A nanobody against a RusA family endodeoxyribonuclease

The starting design was a 116-residue nanobody (VHH) that sat against several strands and neighbouring loops of the RusA family crossover junction endodeoxyribonuclease from Faecalibaculum rodentium. All structures and binding changes described here were computed; none was observed in an experiment. Residues are numbered sequentially along each chain, without an antibody numbering scheme.

Target sequence: MKKTKSANGLIEFTIPGKPPRATGQMRKAVRTARGVRFYDPPHVAAARKTLLEGVKVHAPEAPLEGPVKLSCTWAFEAQRKKDCGTWKVTRPDTDNMQKLLKDVMTLAGFWKDDAQVAMETCRKVWTDEPGIAISVELLN

Starting nanobody: EVKLVESGGGLVQPGGSLRLSCAASGSISSFFAMGWYRQTPGKQRDLVADIILGRTINYGDSVKGRFTISRDNTKNTVYLQMNSLKPEDTAVYYCYGENFFTSSYWGQGTQVTVSS

Backbone model:
């Protein structure tokens, strides 16, 4: 089990288990009697919940202030052993993955506004030990 | 903070062999990738070989078939076996590691000189 490291504006942790493959590129807009409402489809809502539960236990006591660097490795379970350690070049797209994650980390209290993420690195790989490794580092 | 220390460089005749070692001060299983780069004066560092997730091995085109990368998790050490050495293999060889949080680590380098 991987541990949270937090020191001097650096938070590092992992979320073990299979990363969600569903991403919320767009929430659906539905017109109701009360006006427009936004919904996540069920599989996107499940993905969001899984990520939220994984990150919220690592959130700082107060939101980070100032610019941050967000670095992520998303490791998806390979179906074939020979694919372990290779780049995953199938969906989900890294921009969609990071948007969902940043939305969730904002809700969890890592920062007040994900606009504070001024530097970002994301990689997507196949593995036999799936998980998401996340690092948040204050800049300056 | 993990440190990488290379050893095993030296002078060897063309056609000879050397084995480089890179000892890590921490567990090498915490690295996403580990491997070797080399550099000649005035040029950028070139990939020689790496191991990604302890599973996938990549070699630079000029060394494939002659060099073999391996690792020993119990000694936290990565090795580069260099056979059939050529003068163009002369370079400073750097051990390289990258953790799962995309941080890079470099050794100080070890000189390999292939000359008669």
């Amino acid at each position: 089990m991987k541990k949270t490291k937090s020191a001097n504006g650096l938070i590092e942790f992992t979320i073990p288990g299979k990363p969600p493959r569903a991403t919320g590129q767009m929430r659906k807009a539905v017109r109701t009697a009360r006006g427009v409402r936004f919904y996540d489809p069920p599989h996107v809502a499940a993905a969001r919940k899984t990520l939220l539960e994984g990150v919220k236990v690592h959130a700082p006591e107060a939101p980070l202030e100032g610019p941050v660097k967000l670095s992520c490795t998303w490791a998806f379970e390979a179906q074939r052993k020979k694919d372990c350690g290779t780049w995953k070049v199938t969906r989900p797209d890294t921009d969609n993955m990071q948007k969902l994650l940043k939305d969730v980390m904002t809700l969890a209290g890592f920062w007040k506004d994900d606009a504070q993420v001024a530097m970002e690195t994301c990689r997507k790989v196949w593995t036999d030990e799936p998980g998401i490794a996340i690092s948040v580092e204050l800049l300056n | 903070e993990v440190k990488l220390v290379e050893s095993g460089g030296g002078l060897v005749q063309p056609g000879g062999s050397l084995r480089l070692s890179c000892a890590a001060s921490g567990s090498i299983s915490s690295f996403f990738a580990m491997g070797w780069y080399r550099q000649t004066p005035g040029k950028q560092r070139d990939l020689v070989a790496d191991i990604i997730l302890g599973r996938t091995i990549n070699y630079g085109d000029s060394v494939k078939g002659r060099f073999t990368i391996s690792r020993d998790n119990t000694k936290n050490t990565v090795y580069l076996q260099m056979n059939s050495l050529k003068p163009e293999d002369t370079a400073v060889y750097y051990c390289y590691g990258e953790n799962f949080f995309t941080s890079s680590y470099w050794g100080q380098g070890t000189q390999v000189t292939v000359s008669s």

In CDR1, Phe32 rested on the target's Thr73, Trp87, Arg123 and Val125. CDR2 met the loops: Ile52, Leu53 and Thr56 gathered around target Gly85, and Arg55 formed a salt bridge with target Asp128. CDR3 lay on the strands, where Glu98 paired with target Arg123, the backbones of Asn99 and Phe100 made hydrogen bonds, and Phe101 and Thr102 added side-chain packing. This design was the current lead at the outset, and each mutant was built on and compared with the lead of the time.

The first mutant carried T56V in CDR2, and predicted affinity fell. Thr56 had touched target Gly85 and hydrogen-bonded to the backbone of Cys84. Valine has a similar shape but no hydroxyl, which may explain the loss, although the mutant could not be placed reliably enough to tell.

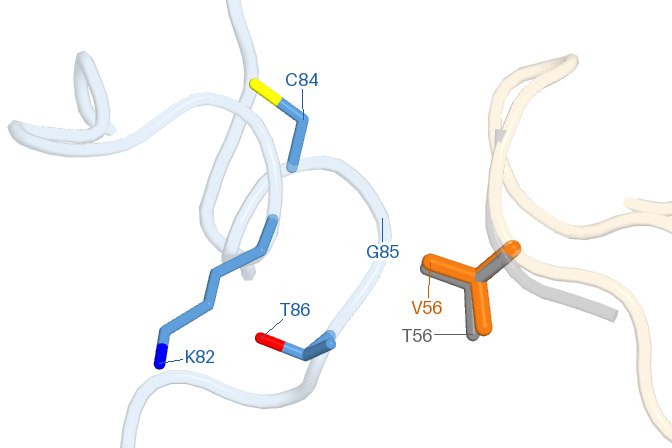
T56V beside target Cys84 and Gly85, with the old side chain gray, the new one orange and target residues blue, as in all close-ups. The close-ups each come from a single predicted structure, whose polar contacts are dashed; the text goes by what most predictions agree on, which may be fewer bonds.

F100Q and F101H, together in CDR3, were predicted to be very harmful. Phe100 had bonded to target Thr73 through its backbone, while Phe101 had covered the target's Glu12, Phe13, Ala133, Ile134 and Ser135. No dependable pose emerged. A smaller, more polar ring at 101 plausibly suited that patch poorly, but the two edits could not be separated.

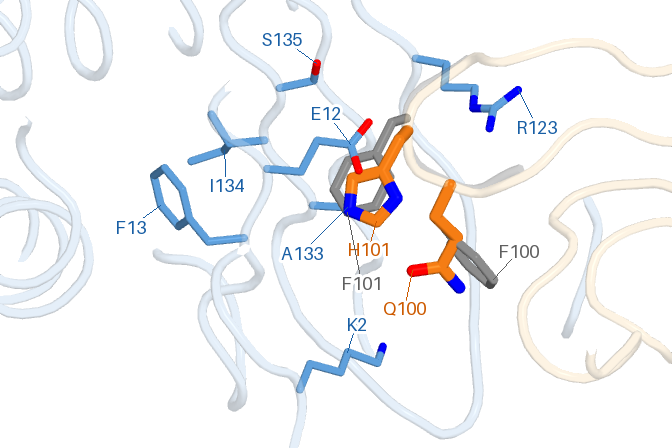
F100Q and F101H overlaid on the lead's pose, near target Glu12, Phe13, Arg123 and Ile134.

R55M in CDR2 was predicted to be harmless, with no clear gain. Methionine gave up the salt bridge to target Asp128, stayed against Cys84 and reached Lys81. Packing by a long, flexible side chain apparently made up for the missing charge pair. The lead stayed as it was.

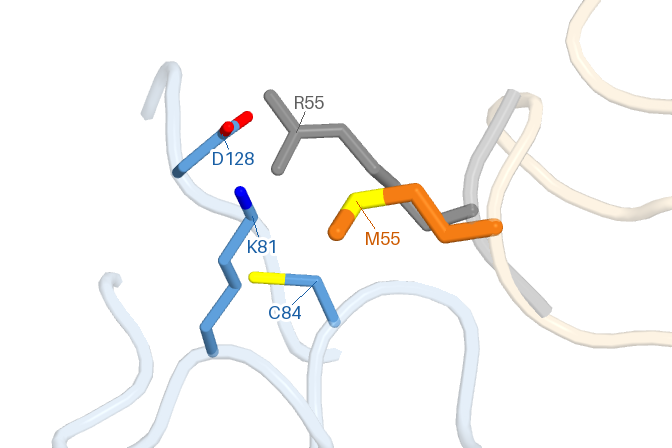
R55M with target Lys81, Cys84 and Asp128.

When T56V was combined with F101L, the modelled interface deteriorated sharply, and the binder's position became uncertain. The drop exceeded that for T56V alone, pointing to an added cost at 101. Leucine is hydrophobic, but probably could not span the target strands from Glu12 to Ser135 as the flat phenyl ring had.

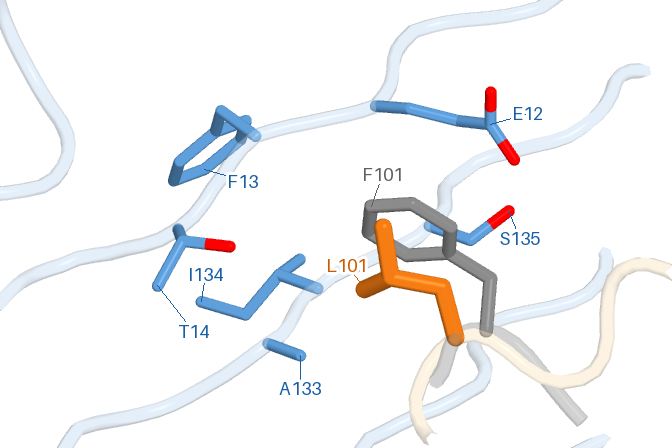
F101L, one edit of the pair, with target Glu12, Phe13, Ala133, Ile134 and Ser135.

With L53R in CDR2, predicted affinity fell steeply. Leu53 had nestled against the target's Gly85 and Thr127, and the mutant had no trustworthy pose. A long, charged side chain may have been hard to fit so close to the loop backbone, even with the target's acidic Asp128 nearby.

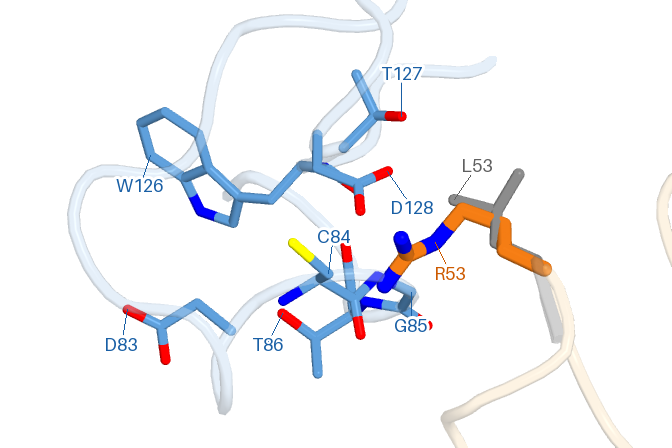
L53R overlaid on the lead's pose, near target Gly85, Thr127 and Asp128.

The next mutant paired F32T in CDR1 with R55Y, and the modelled interaction got much weaker, leaving no clear binding mode. Threonine could hardly fill the space Phe32 had occupied among target Thr73, Trp87, Arg123 and Val125, and tyrosine could not keep the salt bridge to Asp128. Since methionine had been tolerated at 55, F32T was the likelier cause, though this was not isolated.

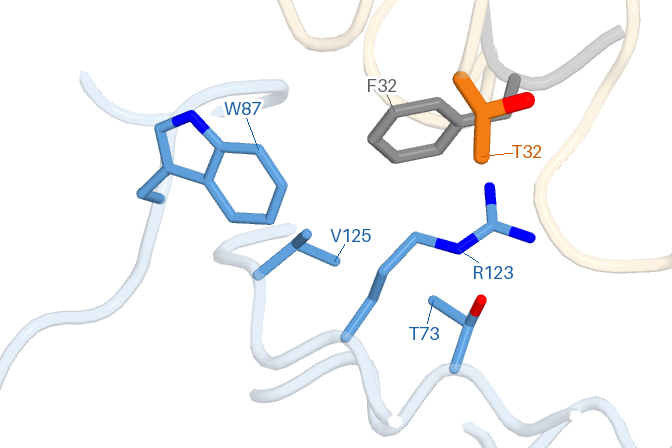
F32T, one edit of the pair, with target Thr73, Trp87, Arg123 and Val125.

F32Y together with L53R was predicted to be severely harmful, and the complex could not be modelled with confidence. Tyrosine kept the ring next to target Trp87 and added a hydroxyl. However, L53R had caused a large drop by itself, so this mutant said little about tyrosine at 32.

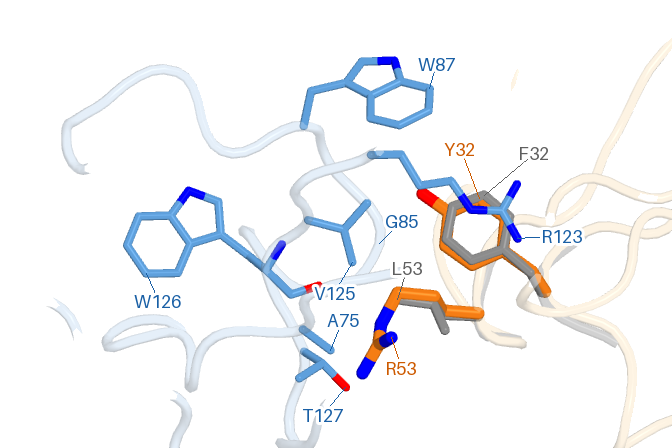
F32Y and L53R overlaid on the lead's pose, near target Gly85, Trp87, Val125 and Thr127.

After F32N and R55K, the modelled interface deteriorated badly and had no settled arrangement. Lysine preserved the positive charge that had faced target Asp128, whereas asparagine put a small polar amide where a ring had met Trp87 and Val125. Suspicion again fell mainly on position 32, without excluding a cost from lysine.

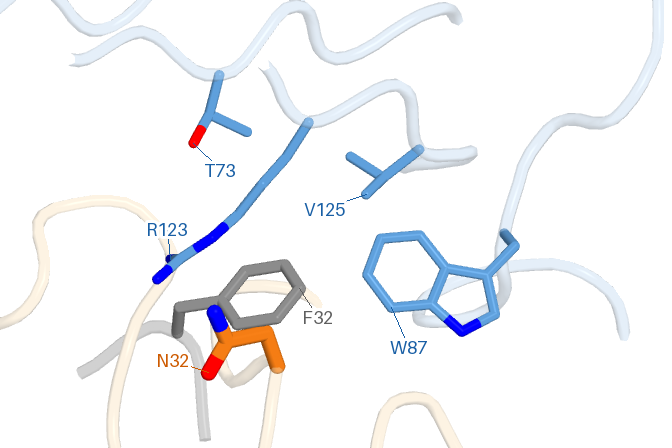
F32N, one edit of the pair, with target Thr73, Trp87, Arg123 and Val125.

F101K on its own made predicted affinity fall a long way. Lysine might in principle have paired with target Glu12, but no reliable pose was found. Losing the broad ring over the target's Phe13, Ala133 and Ile134 seemed to outweigh any attraction between charges.

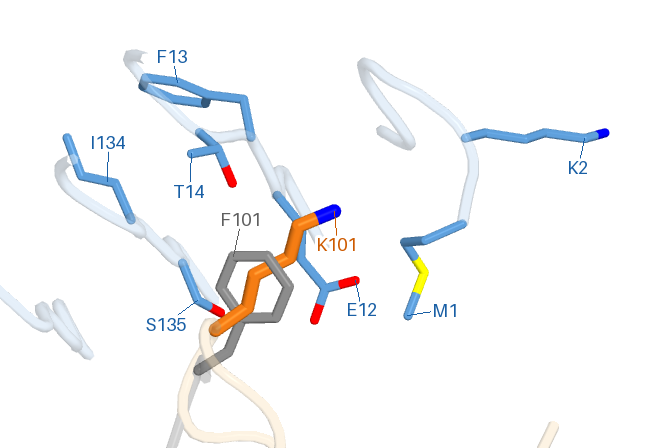
F101K with target Glu12, Phe13, Ile134 and Ser135.

The single edit F32L made the modelled interaction far weaker, with the binder's placement left in doubt. Leucine kept the position nonpolar, so hydrophobicity alone was apparently insufficient. The size and flat face of phenylalanine probably mattered against target Trp87 and Arg123, both of which have planar groups that pack well with rings.

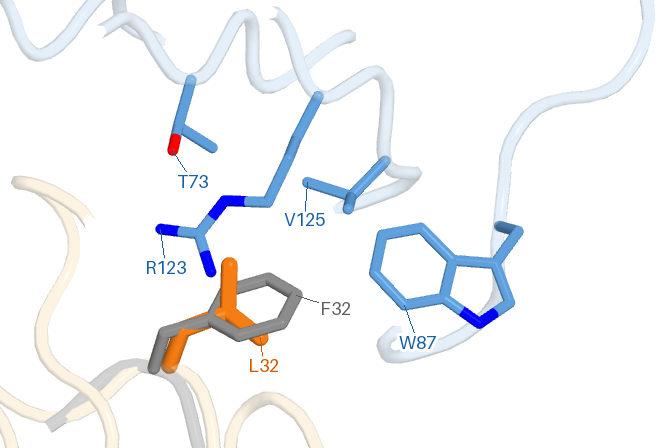
F32L with target Thr73, Trp87, Arg123 and Val125.

For T56F with F100G, predicted affinity fell heavily and no convincing pose remained. A bulky ring replaced the threonine that had bonded to the backbone of target Cys84. Glycine could still offer a backbone hydrogen bond to target Thr73, but may have made CDR3 too flexible. Either edit could have been responsible.

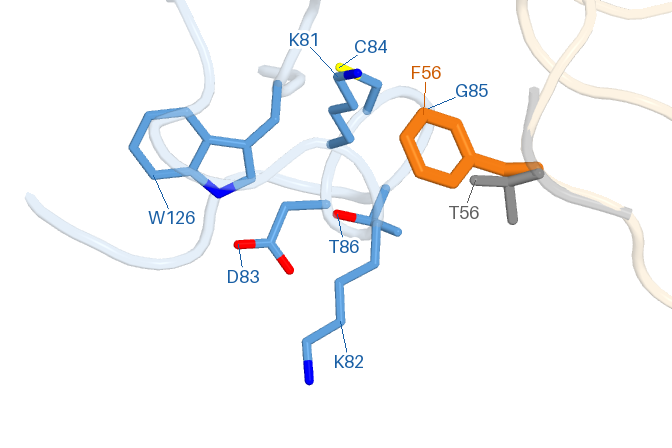
T56F, one edit of the pair, overlaid on the lead's pose near target Cys84, Gly85 and Thr86.

With I52F in CDR2 and T102H in CDR3, the modelled interface improved. Ile52 had touched only target Gly85, whereas Phe52 also reached Thr86, Trp87 and Val125. His102 lost the threonine's hydrogen bond to target Ser71 but kept its packing on Ser71, Thr121 and Arg123, extended it to Cys72 and Cys122, and hydrogen-bonded to Thr73 and the Cys72 backbone.

Elsewhere, the binder's Phe100 began to pack on target Thr73, while Thr56 lost its hold on Cys84 and Gly85, so that hold was evidently not indispensable. Both new rings seemed to fill unused space, though neither could be credited alone. This mutant became the current lead.

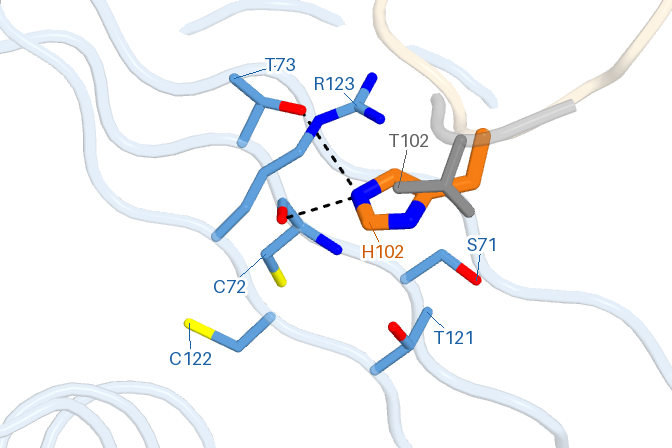
T102H, one edit of the pair, with target Ser71, Cys72, Thr73, Thr121, Cys122 and Arg123.

F100Y left predicted affinity essentially unchanged. Tyrosine made the same backbone hydrogen bond and the same packing contact with target Thr73, and its hydroxyl found no steady partner. The edit was not kept.

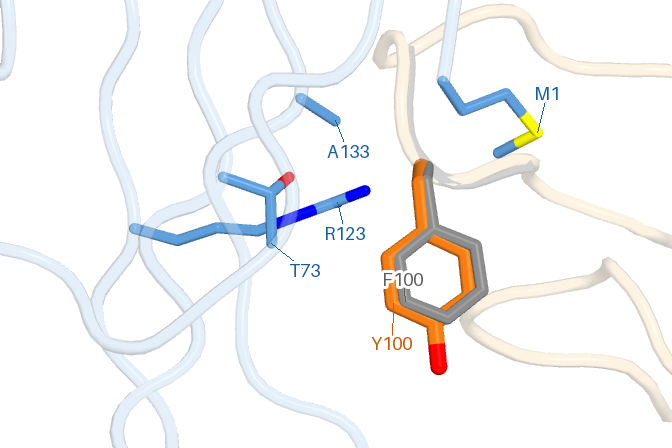
F100Y with target Thr73, Arg123 and Ala133.

The combination of F101E and H102F was predicted to be very harmful, and its pose was unresolved. Glutamate removed the ring at 101 and brought a negative charge toward target Glu12, while phenylalanine removed the histidine's hydrogen bonds to Cys72 and Thr73. Earlier mutants cast suspicion on 101, but this pair alone could not settle the matter.

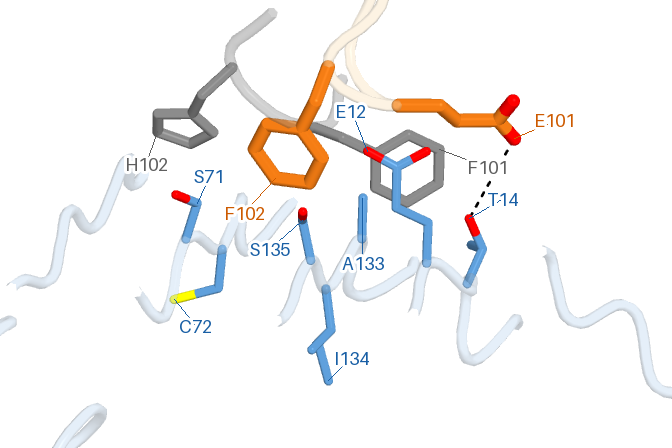
F101E and H102F with target Glu12, Ser71, Cys72, Ala133 and Ile134.

When H102F was tried alone, predicted affinity rose. Phe102 packed on the target's Ser71, Cys72, Thr121 and Arg123, without the histidine's hydrogen bonds or its contact with Cys122. The shorter set of contacts did not itself explain the gain; perhaps a nonpolar ring was cheaper to bury there. The result implicated F101E in the preceding loss, and H102F was carried into the current lead.

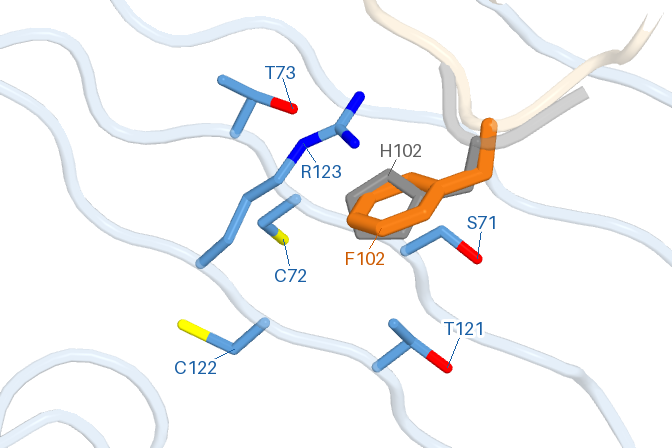
H102F with target Ser71, Cys72, Thr73, Thr121 and Arg123.

F102K made the modelled interaction much weaker, and the binder could no longer be placed with confidence. Threonine, histidine and phenylalanine, all largely uncharged, had each been accommodated here. Lysine probably suffered both from losing the ring's packing and from carrying a positive charge next to target Arg123.

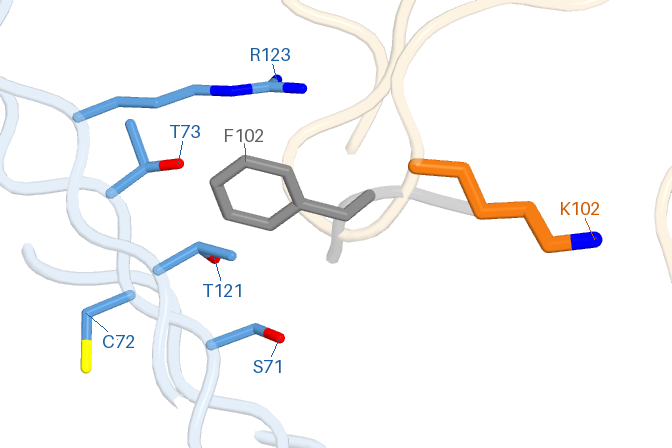
F102K with target Ser71, Cys72, Thr121 and Arg123.

With S30T in CDR1 and R55N, the modelled interface deteriorated. Neither residue at 30 touched the target consistently. Asn55 stayed on target Cys84 and hydrogen-bonded to its backbone, but lost the salt bridge to Asp128. Unlike methionine, it may have been too short to compensate by packing on Lys81, though an indirect effect of S30T remained possible.

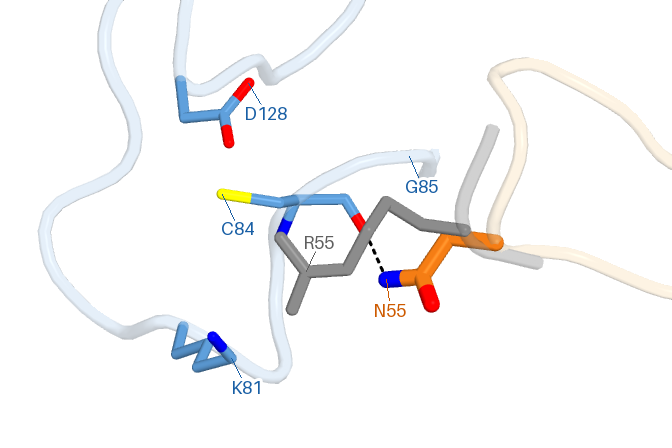
R55N, one edit of the pair, with target Lys81, Cys84, Gly85 and Asp128.

F100W and S103T, both in CDR3, were predicted to be helpful. Trp100 kept the backbone hydrogen bond and packing at target Thr73 and extended to Ala75, while the binder's Phe101 gained contact with target Thr14. Thr103 only grazed target Glu12, as serine had. The larger ring was therefore the more likely source of the gain, although it was not tested alone. Both edits were kept.

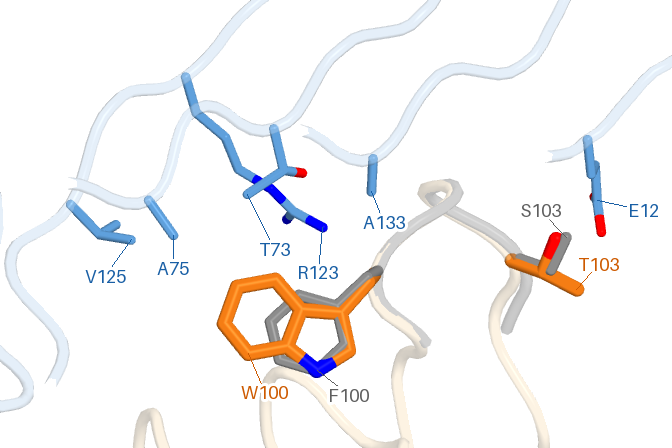
F100W and S103T with target Glu12, Thr73, Ala75 and Arg123.

That mutant was the best design overall, differing from the start by I52F, F100W, T102F and S103T. Its predicted affinity was far higher than the starting design's, although its modelled interface carried only moderate confidence. In the final model, CDR2 sat slightly differently: Phe52 rested on target Trp87, Leu53 touched Gly85 and Val125, and Thr56 hydrogen-bonded to the Gly85 backbone.

Final nanobody: EVKLVESGGGLVQPGGSLRLSCAASGSISSFFAMGWYRQTPGKQRDLVADIFLGRTINYGDSVKGRFTISRDNTKNTVYLQMNSLKPEDTAVYYCYGENWFFTSYWGQGTQVTVSS

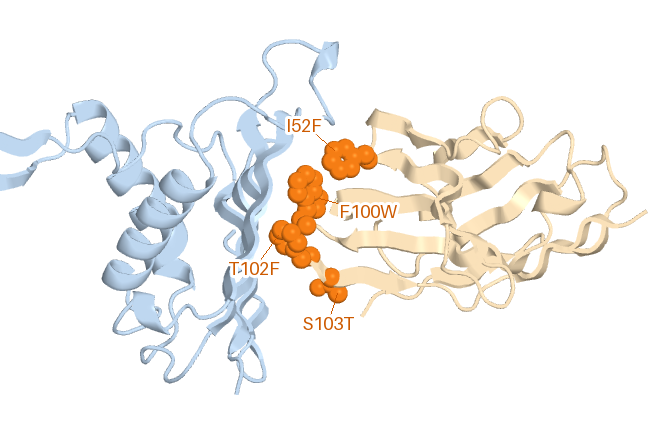
The whole final complex, with the target pale blue, the binder pale orange and the side chains that differ from the start as orange spheres.

Overall, the predictions favored aromatic rings laid across the target's strands. The binder's Phe32, against target Trp87, Arg123 and Val125, and Phe101, over Glu12 to Thr14 and Ala133 to Ser135, appeared central, since every mutant that replaced either fared far worse. Phenylalanine was preferred at 102, beside target Ser71 and Arg123. Phenylalanine at 52 and tryptophan at 100 were also favored, though each arrived with a second edit.

Along the target's Cys84 and Gly85 loop, the predictions supported leucine at binder position 53, threonine at 56 and a long side chain, arginine or methionine, at 55. The Glu98 salt bridge to target Arg123 and the CDR3 backbone hydrogen bonds were present in both the starting and final models, though Glu98 and Asn99 were never edited. The changes to avoid, on these predictions, were smaller or nonaromatic side chains at 32 and 101, a charge of either sign at 101, and a long positive side chain at 53 or 102.